The nanobody covers a patch of phosphopantetheine adenylyltransferase where strands and flanking helices present a few hydrophobic side chains among many charged ones. All structures and outcomes here are computational predictions, with no experiment to confirm them.

Target sequence: MKTVITYGTFDMFHIGHLKLLERAKELGDRLIVAVSSDELNKVKGKKVIIPYDQRAKIVESIKFVDMVIPEDNWEQKIKDVKDNNVDIFVMGDDWEGKFDFLKEHCEVVYLSRTKNVSTTQFKNSAESIIKLLEQMVKELE

Starting nanobody: QVQLQESGGGLVQAGGSLRLSCAASGNIIEDYSSGWYRQAPGKEREFVAAIKTNGKTFYADSVKGRFTISRDNAKNTVYLQMNSLKPEDTAVYYCASGTFRYWGQGTQVTVSS

Predicted structure:
Amino acid sequence: MKTVITYGTFDMFHIGHLKLLERAKELGDRLIVAVSSDELNKVKGKKVIIPYDQRAKIVESIKFVDMVIPEDNWEQKIKDVKDNNVDIFVMGDDWEGKFDFLKEHCEVVYLSRTKNVSTTQFKNSAESIIKLLEQMVKELE
Amino acid sequence: QVQLQESGGGLVQAGGSLRLSCAASGNIIEDYSSGWYRQAPGKEREFVAAIKTNGKTFYADSVKGRFTISRDNAKNTVYLQMNSLKPEDTAVYYCASGTFRYWGQGTQVTVSS
């Protein structure tokens, strides 16, 4: 059994997430996805819309995903790889080189992301729309 | 919070069988993947088996063909049937569920040669 692991927040799950998970699954027989806890995202300063329990349940329901585990701290990756007999560690290529320390334990692969789709873009667009609407209301007074 | 309680561990001779049970206090077995890990003294914890909500199963290569994970959603319980046991299967066995957030305290399995 060839085991693949990947890490992410997966907030406001979208097609870019799905394509990344499909490509990660294609590298092996079992895909484990570690989903960032709400506590870890606070430490990272990351705005998260959907709580961990819901994000993890959505990810676990994806047909390419075989197992979901929590990511509670960024030091757990070596332990996760060892505990789960991981053969391939996968991240998006915006992380290129950042996880090369895992090469002592497994293969490390960086995948290109789907262009023009990200949770950050959606959140920024929503914030921009909210600001425009607030200004329009002020101008009607 | 959900609590998981393992049972069914014990001492068994090599070649024997044991059935482990993991009862959940909350209704999570139907809705979440569940699994078993084990840890021998002085060794790192290792994956043993998992079952997805759709019934698909995964096994560590060291136990494949000998162990069977199953569940009973009505009883909110996950099982590990362990056949053809070997001394190297000696470990504390832990069940986990709820996107692997909830863990039991473990049950000891000892396989004598």
């Amino acid at each position: 059994m060839k085991t693949v692991i990947t890490y992410g927040t997966f907030d406001m799950f979208h097609i870019g997430h799905l394509k990344l998970l499909e490509r990660a699954k294609e590298l092996g027989d079992r895909l484990i996805v570690a989903v960032s806890s709400d506590e870890l995202n606070k430490v990272k300063g990351k705005k998260v819309i959907i709580p961990y329990d819901q994000r993890a349940k959505i990810v676990e329901s994806i047909k390419f995903v075989d197992m979901v585990i929590p990511e509670d701290n960024w030091e757990q990756k070596i332990k996760d790889v060892k505990d789960n007999n991981v053969d391939i560690f996968v991240m998006g290529d915006d992380w290129e080189g950042k996880f090369d320390f895992l090469k002592e334990h497994c293969e490390v692969v960086y995948l290109s992301r789907t262009k023009n789709v990200s949770t950050t873009q959606f959140k920024n667009s929503a914030e921009s729309i909210i600001k425009l609407l607030e200004q329009m209301v002020k101008e009607l007074e | 919070q959900v609590q998981l309680q393992e049972s069914g561990g014990g001492l068994v001779q090599a070649g024997g069988s044991l059935r482990l049970s993991c009862a959940a206090s909350g209704n999570i077995i139907e809705d979440y993947s569940s699994g078993w890990y084990r840890q021998a003294p002085g060794k790192e914890r290792e994956f043993v088996a998992a079952i997805k909500t759709n019934g698909k199963t995964f096994y560590a290569d060291s136990v494949k063909g000998r162990f069977t994970i199953s569940r009973d959603n009505a009883k909110n319980t996950v099982y590990l049937q362990m056949n053809s046991l070997k001394p190297e299967d000696t470990a504390v066995y832990y069940c986990a569920s709820g996107t692997f957030r909830y863990w039991g305290q473990g049950t000891q399995v000892t396989v004598s040669s």

Numbering is sequential along each chain and follows no antibody scheme. The binder's CDR1 meets the target's Lys57 and Glu60, CDR2 lies over Arg30 and Asp66, and CDR3 covers Tyr52, Asp53 and the strand from Met67 to Pro70. The framework adds contacts around the target's Asp83. Each step alters the current lead, initially the starting nanobody.

The first step is K52I in CDR2, where Lys52 forms a salt bridge with the target's Asp66 and a hydrogen bond to its Val65 backbone. The mutation is predicted to be damaging. The binder can no longer be placed reliably, probably because isoleucine can make neither polar interaction.

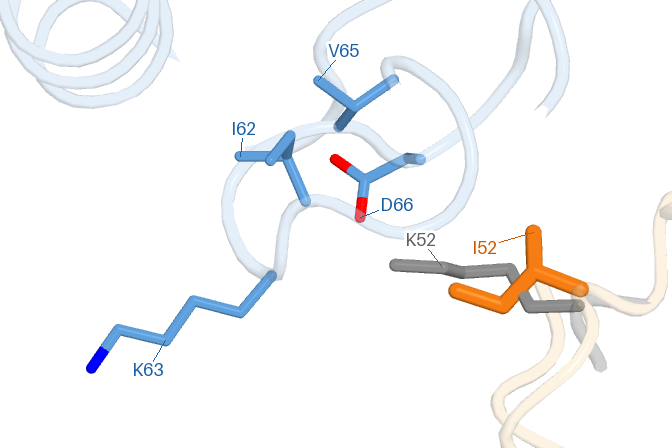
K52I, laid onto the earlier design's pose, with the old side chain gray, the new one orange and target residues Ile62, Lys63, Val65 and Asp66 blue. The close-ups each come from a single predicted structure, whose polar contacts are dashed; the description keeps to bonds found in a majority of the models.

F100L changes the CDR3 phenylalanine that rests against the target's Met67 and Ile69. This variant is expected to be a weaker binder. Leucine keeps Ile69 but loses Met67, suggesting that it covers less of the hydrophobic patch.

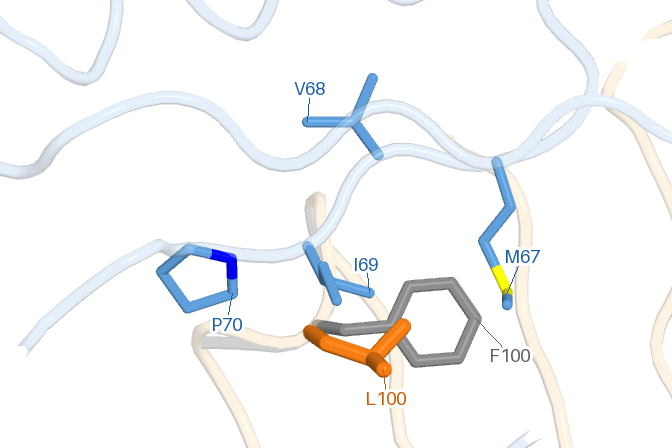
F100L beside target residues Met67 to Pro70.

F100I replaces the same ring over Met67 and Ile69 with isoleucine, and is computed to be unfavorable. Both target residues remain in contact, so the contacts alone do not explain the result. A broad, flat ring may fit better than either branched side chain.

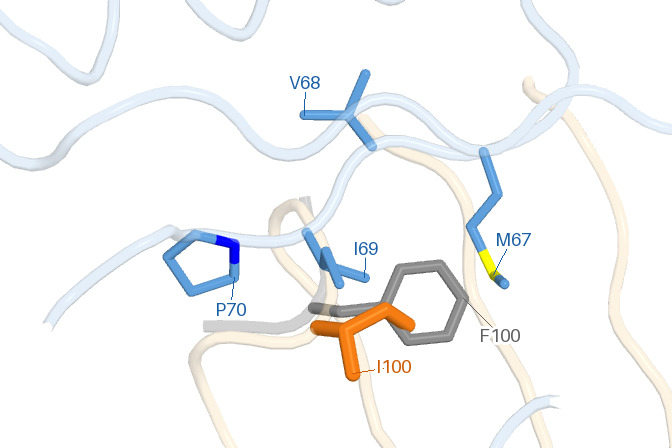
F100I beside target residues Met67 to Pro70.

R101D alters the neighboring CDR3 arginine, which lies against the target's Tyr52 and Pro70 and forms a salt bridge with Asp53. It is predicted to be severely damaging. No dependable binding mode emerges, plausibly because a short acidic side chain gives up packing and repels Asp53.

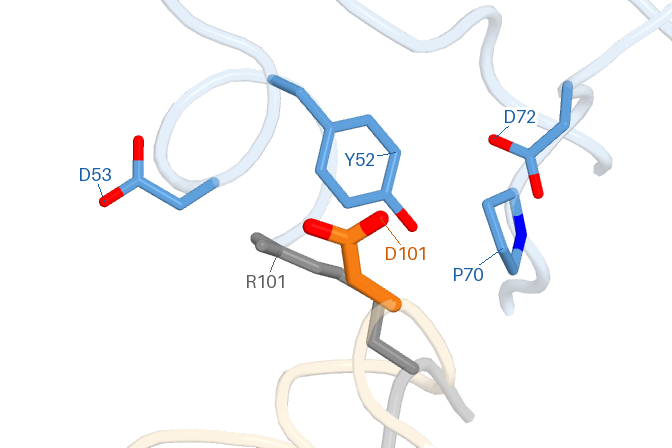
R101D with the target's Tyr52, Asp53, Pro70 and Asp72.

K52M substitutes methionine for the lysine that engages the target's Val65 and Asp66. The change is computed to be highly unfavorable, and the binder's position becomes uncertain. Methionine has roughly the reach of lysine, which points to the charged amino group as the important feature.

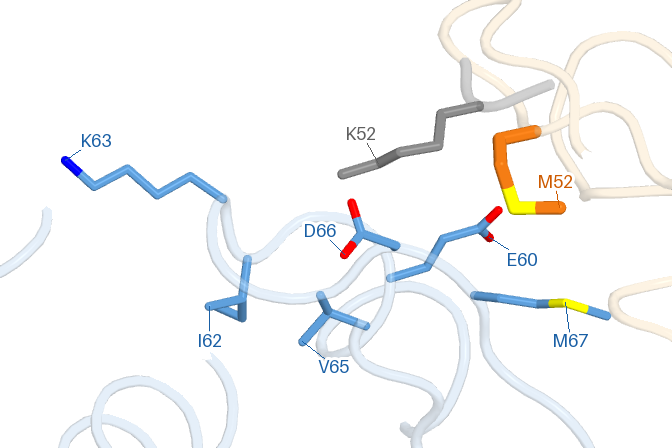
K52M among target residues including Glu60, Val65 and Asp66.

With R101L, leucine takes the place of the arginine touching the target's Tyr52, Pro70 and Asp53. A weaker binder is expected. Leucine still lies against Tyr52 and Pro70, leaving the lost salt bridge as the likely cost.

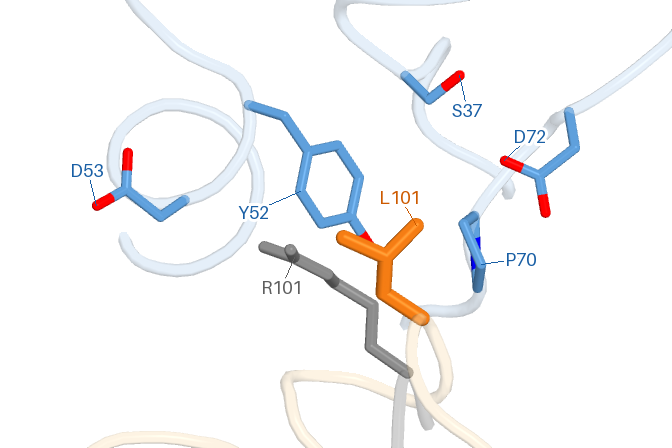
R101L near target residues including Tyr52, Asp53 and Pro70.

R101E exchanges that arginine, the partner of the target's Asp53, for glutamate. This is predicted to be very harmful. As with aspartate, the complex has no reliable arrangement, consistent with charge repulsion that a longer side chain does not relieve.

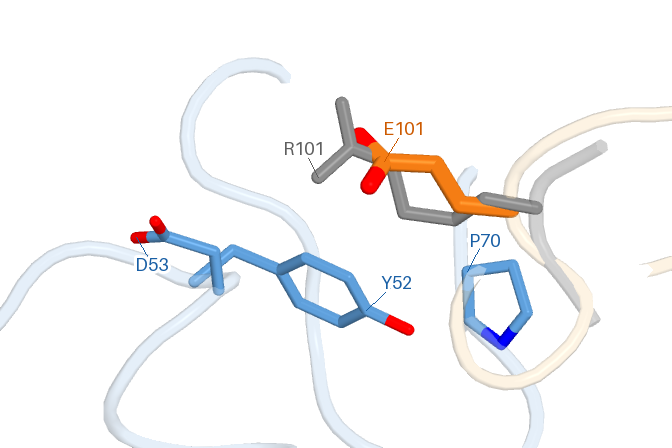
R101E with the target's Tyr52, Asp53 and Pro70.

K52Y puts tyrosine where lysine bonds to the target's Asp66 and Val65 backbone. The mutation is computed to be strongly unfavorable. The binder finds no convincing placement, and it seems that a bulky ring with a neutral hydroxyl cannot stand in for a flexible cation.

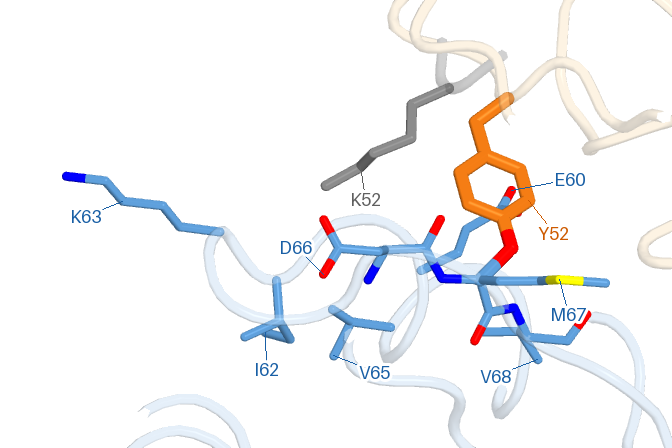
K52Y among target residues including Glu60, Val65 and Asp66.

Y32D moves to CDR1, where Tyr32 only grazes the target's Glu60. It is predicted to be harmful. The aspartate brushes the target's Lys57, and the binder's Thr99 loses its contact with target Ala56. A negative charge may sit poorly beside the helix carrying Asp53 and Glu60, though such faint contacts settle little.

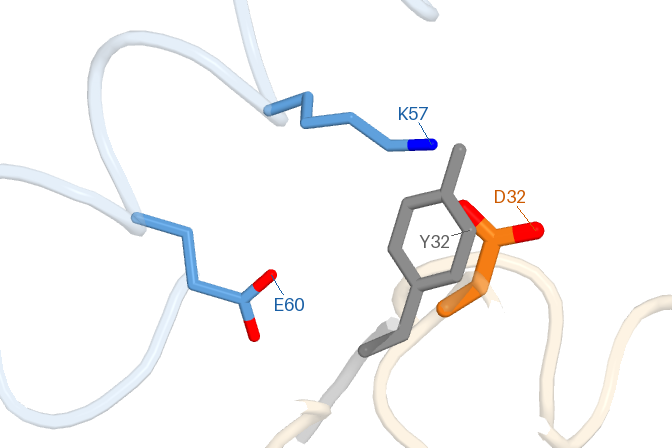
Y32D near the target's Lys57 and Glu60.

R101G removes the side chain that meets the target's Tyr52, Asp53 and Pro70. The variant is expected to be a much weaker binder. Its docking is unresolved, presumably because glycine sacrifices both packing and charge pairing while loosening CDR3.

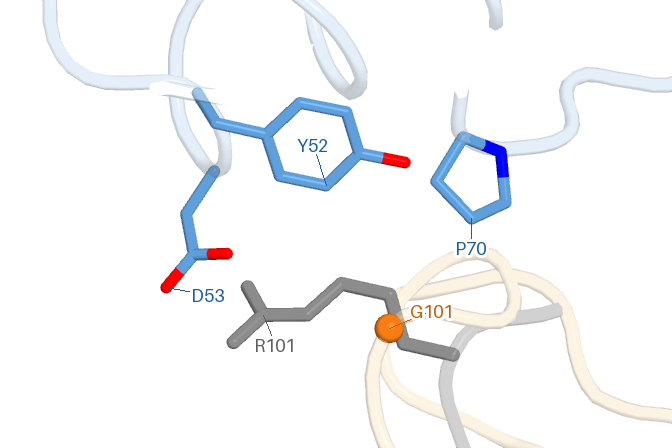
R101G with the target's Tyr52, Asp53 and Pro70.

R101M offers methionine to the same three target residues in place of arginine, and is computed to be unfavorable. Like leucine, it retains Tyr52 and Pro70 without pairing with Asp53. Hydrophobic contact appears to preserve the binding mode while doing only part of arginine's job.

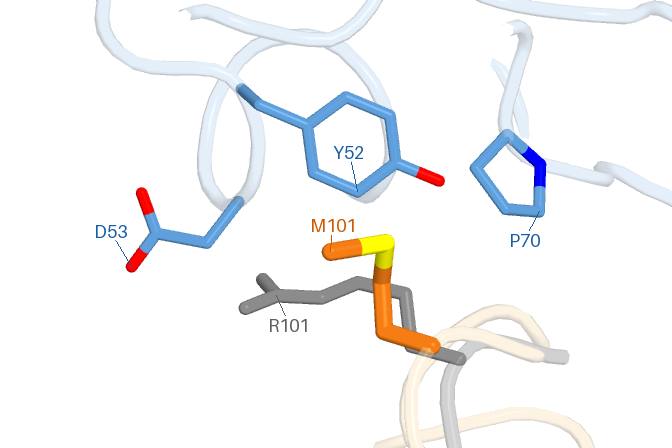
R101M with the target's Tyr52, Asp53 and Pro70.

F100R introduces arginine where phenylalanine covers the target's Met67 and Ile69. This step is predicted to be highly damaging. No trustworthy complex results, probably because burying a charge against these nonpolar side chains is costly.

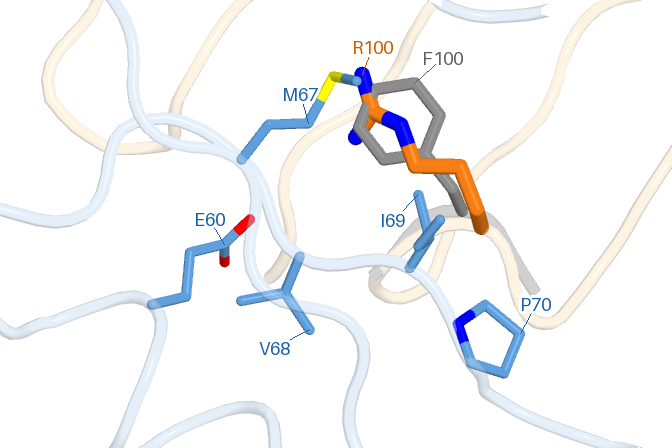
F100R near the target's Glu60 and Met67 to Pro70.

Y32Q puts glutamine in place of the tyrosine that skims the target's Glu60. The mutation is predicted to be advantageous, and the variant becomes the current lead. Gln32 itself only brushes the target's Asp53, but the binder's Thr53 gains backbone and side-chain hydrogen bonds to Glu60, while its Phe47 loses contact with target Arg30. The benefit may therefore be indirect, with a neutral, flexible residue letting CDR2 settle against the helix.

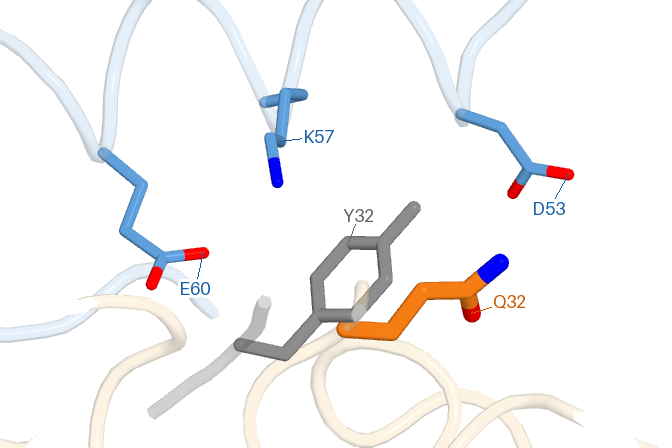
Y32Q near the target's Asp53, Lys57 and Glu60.

On the Y32Q background, T99N changes a CDR3 threonine that touches the target's Val68 and hydrogen bonds through its backbone to Tyr52. It is computed to be favorable and is carried forward. Asn99 makes only light contacts, spread across the target's helix and strand. Elsewhere, the binder's Ser33 settles against Glu60 and its Phe47 regains Arg30, while its Arg101 leaves Pro70. A small reseating is plausible, but no single contact explains the gain.

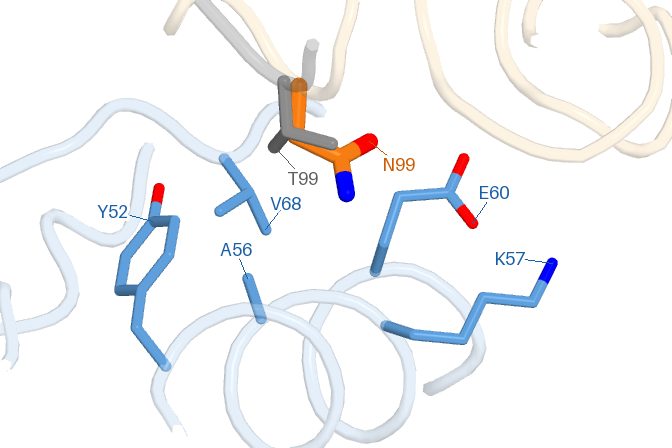
T99N with the target's Tyr52, Ala56, Lys57, Glu60 and Val68.

F58N, made on Y32Q/T99N, replaces a CDR2 ring lying against the target's Arg30 and Asp66. The variant is expected to be a stronger binder and takes over as the current lead. Asn58 stays against Arg30 and hydrogen bonds both to it and to the Asp66 backbone. The binder's Asp61 also gains a hydrogen bond to the backbone of target Met1. An amide probably suits this polar spot because it satisfies groups that the ring could only cover.

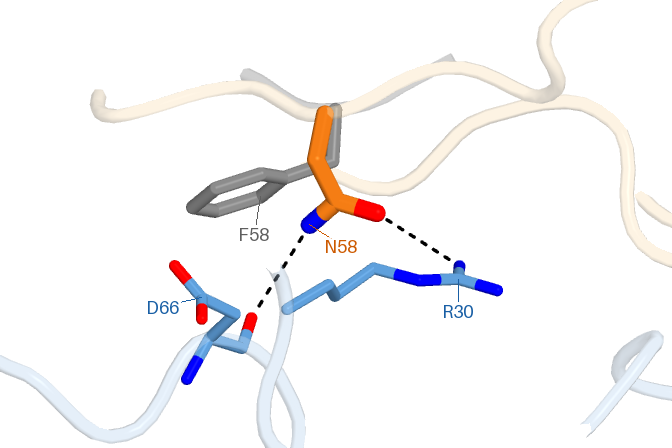
F58N beside the target's Arg30 and Asp66.

Y59S, made on Y32Q/F58N/T99N, shortens a CDR2 residue in marginal contact with the target's Met1. It is predicted to be tolerated, with no clear gain, and is not kept. Serine is just as peripheral, which may explain the indifference, although the binder's Arg101 does recover its contact with target Pro70.

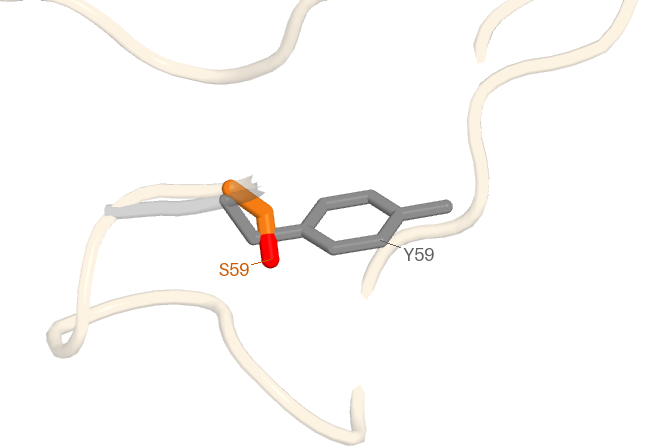
Y59S, with no target residue close enough to be drawn.

F100K swaps the phenylalanine on the target's Met67 and Ile69 for lysine. The change is computed to be very unfavorable against the current lead. As with arginine here, the binder's placement becomes doubtful, again suggesting that this patch accommodates positive charge poorly.

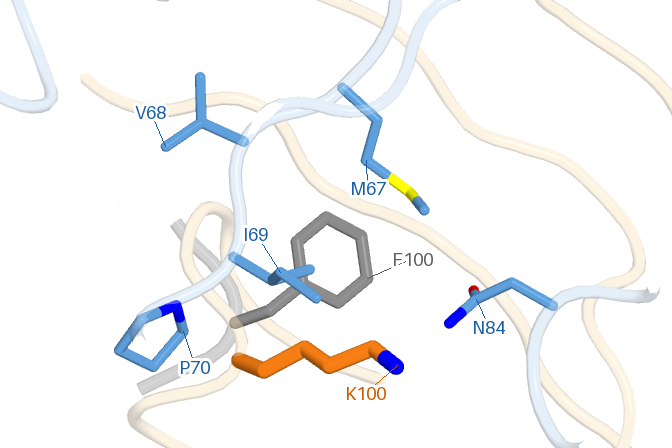
F100K near the target's Met67 to Pro70 and Asn84.

N58Q lengthens the asparagine that hydrogen bonds to the target's Arg30 and Asp66 backbone. It is predicted to be harmful. Glutamine touches both residues and bonds to Asp66, but no longer to its backbone or to Arg30. The binder's Asp31, Lys52 and Asp61 lose hydrogen bonds to the target's Lys57, Ile62 and Met1, respectively. New contacts appear, including a bond from binder Gln32 to target Asp53, so the extra methylene seems to shift the interface into a poorer overall fit.

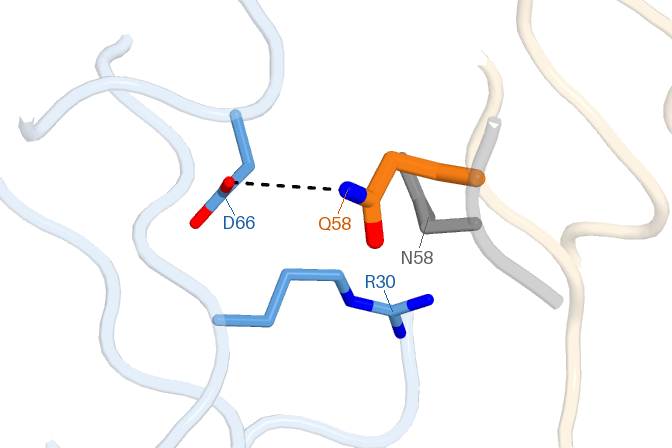
N58Q beside the target's Arg30 and Asp66.

The best design is Y32Q/F58N/T99N, which has a confidently modelled interface and is expected to be a much stronger binder than the starting nanobody.

Final sequence: QVQLQESGGGLVQAGGSLRLSCAASGNIIEDQSSGWYRQAPGKEREFVAAIKTNGKTNYADSVKGRFTISRDNAKNTVYLQMNSLKPEDTAVYYCASGNFRYWGQGTQVTVSS

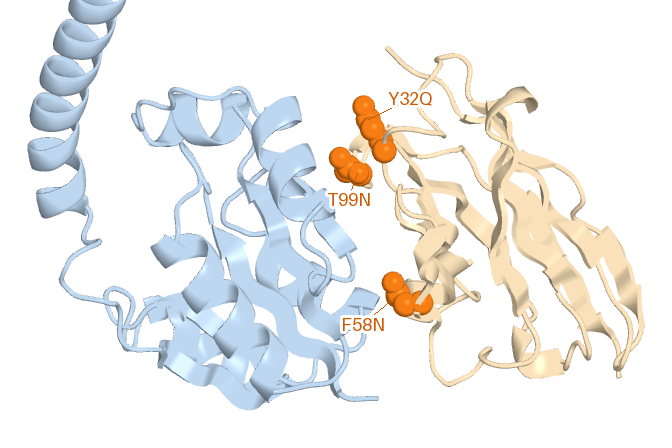
The final complex, with the target pale blue, the binder pale orange and the side chains of Y32Q/F58N/T99N as orange spheres.

Against this target, the predictions favor three binder anchors: lysine at 52 for the backbone carbonyls near the target's Asp66, phenylalanine at 100 for its Met67 and Ile69, and arginine at 101 to lie against its Tyr52 and pair with Asp53. The binder's Tyr37, Arg45 and Phe47 provide framework contacts around the target's Asp83 and Asn84, though no step tests them.

Around these anchors, the predictions favor neutral amides: asparagine at 58, where length appears to matter for bonding to the target's Arg30, and glutamine at 32 and asparagine at 99, whose benefits seem indirect. Position 59 accepts either tyrosine or serine. The changes predicted to be most worth avoiding are an uncharged residue at 52, a positive charge at 100, and an acid or glycine at 101. Aliphatic replacements at 100 or 101, aspartate at 32 and glutamine at 58 carry smaller but clear predicted costs.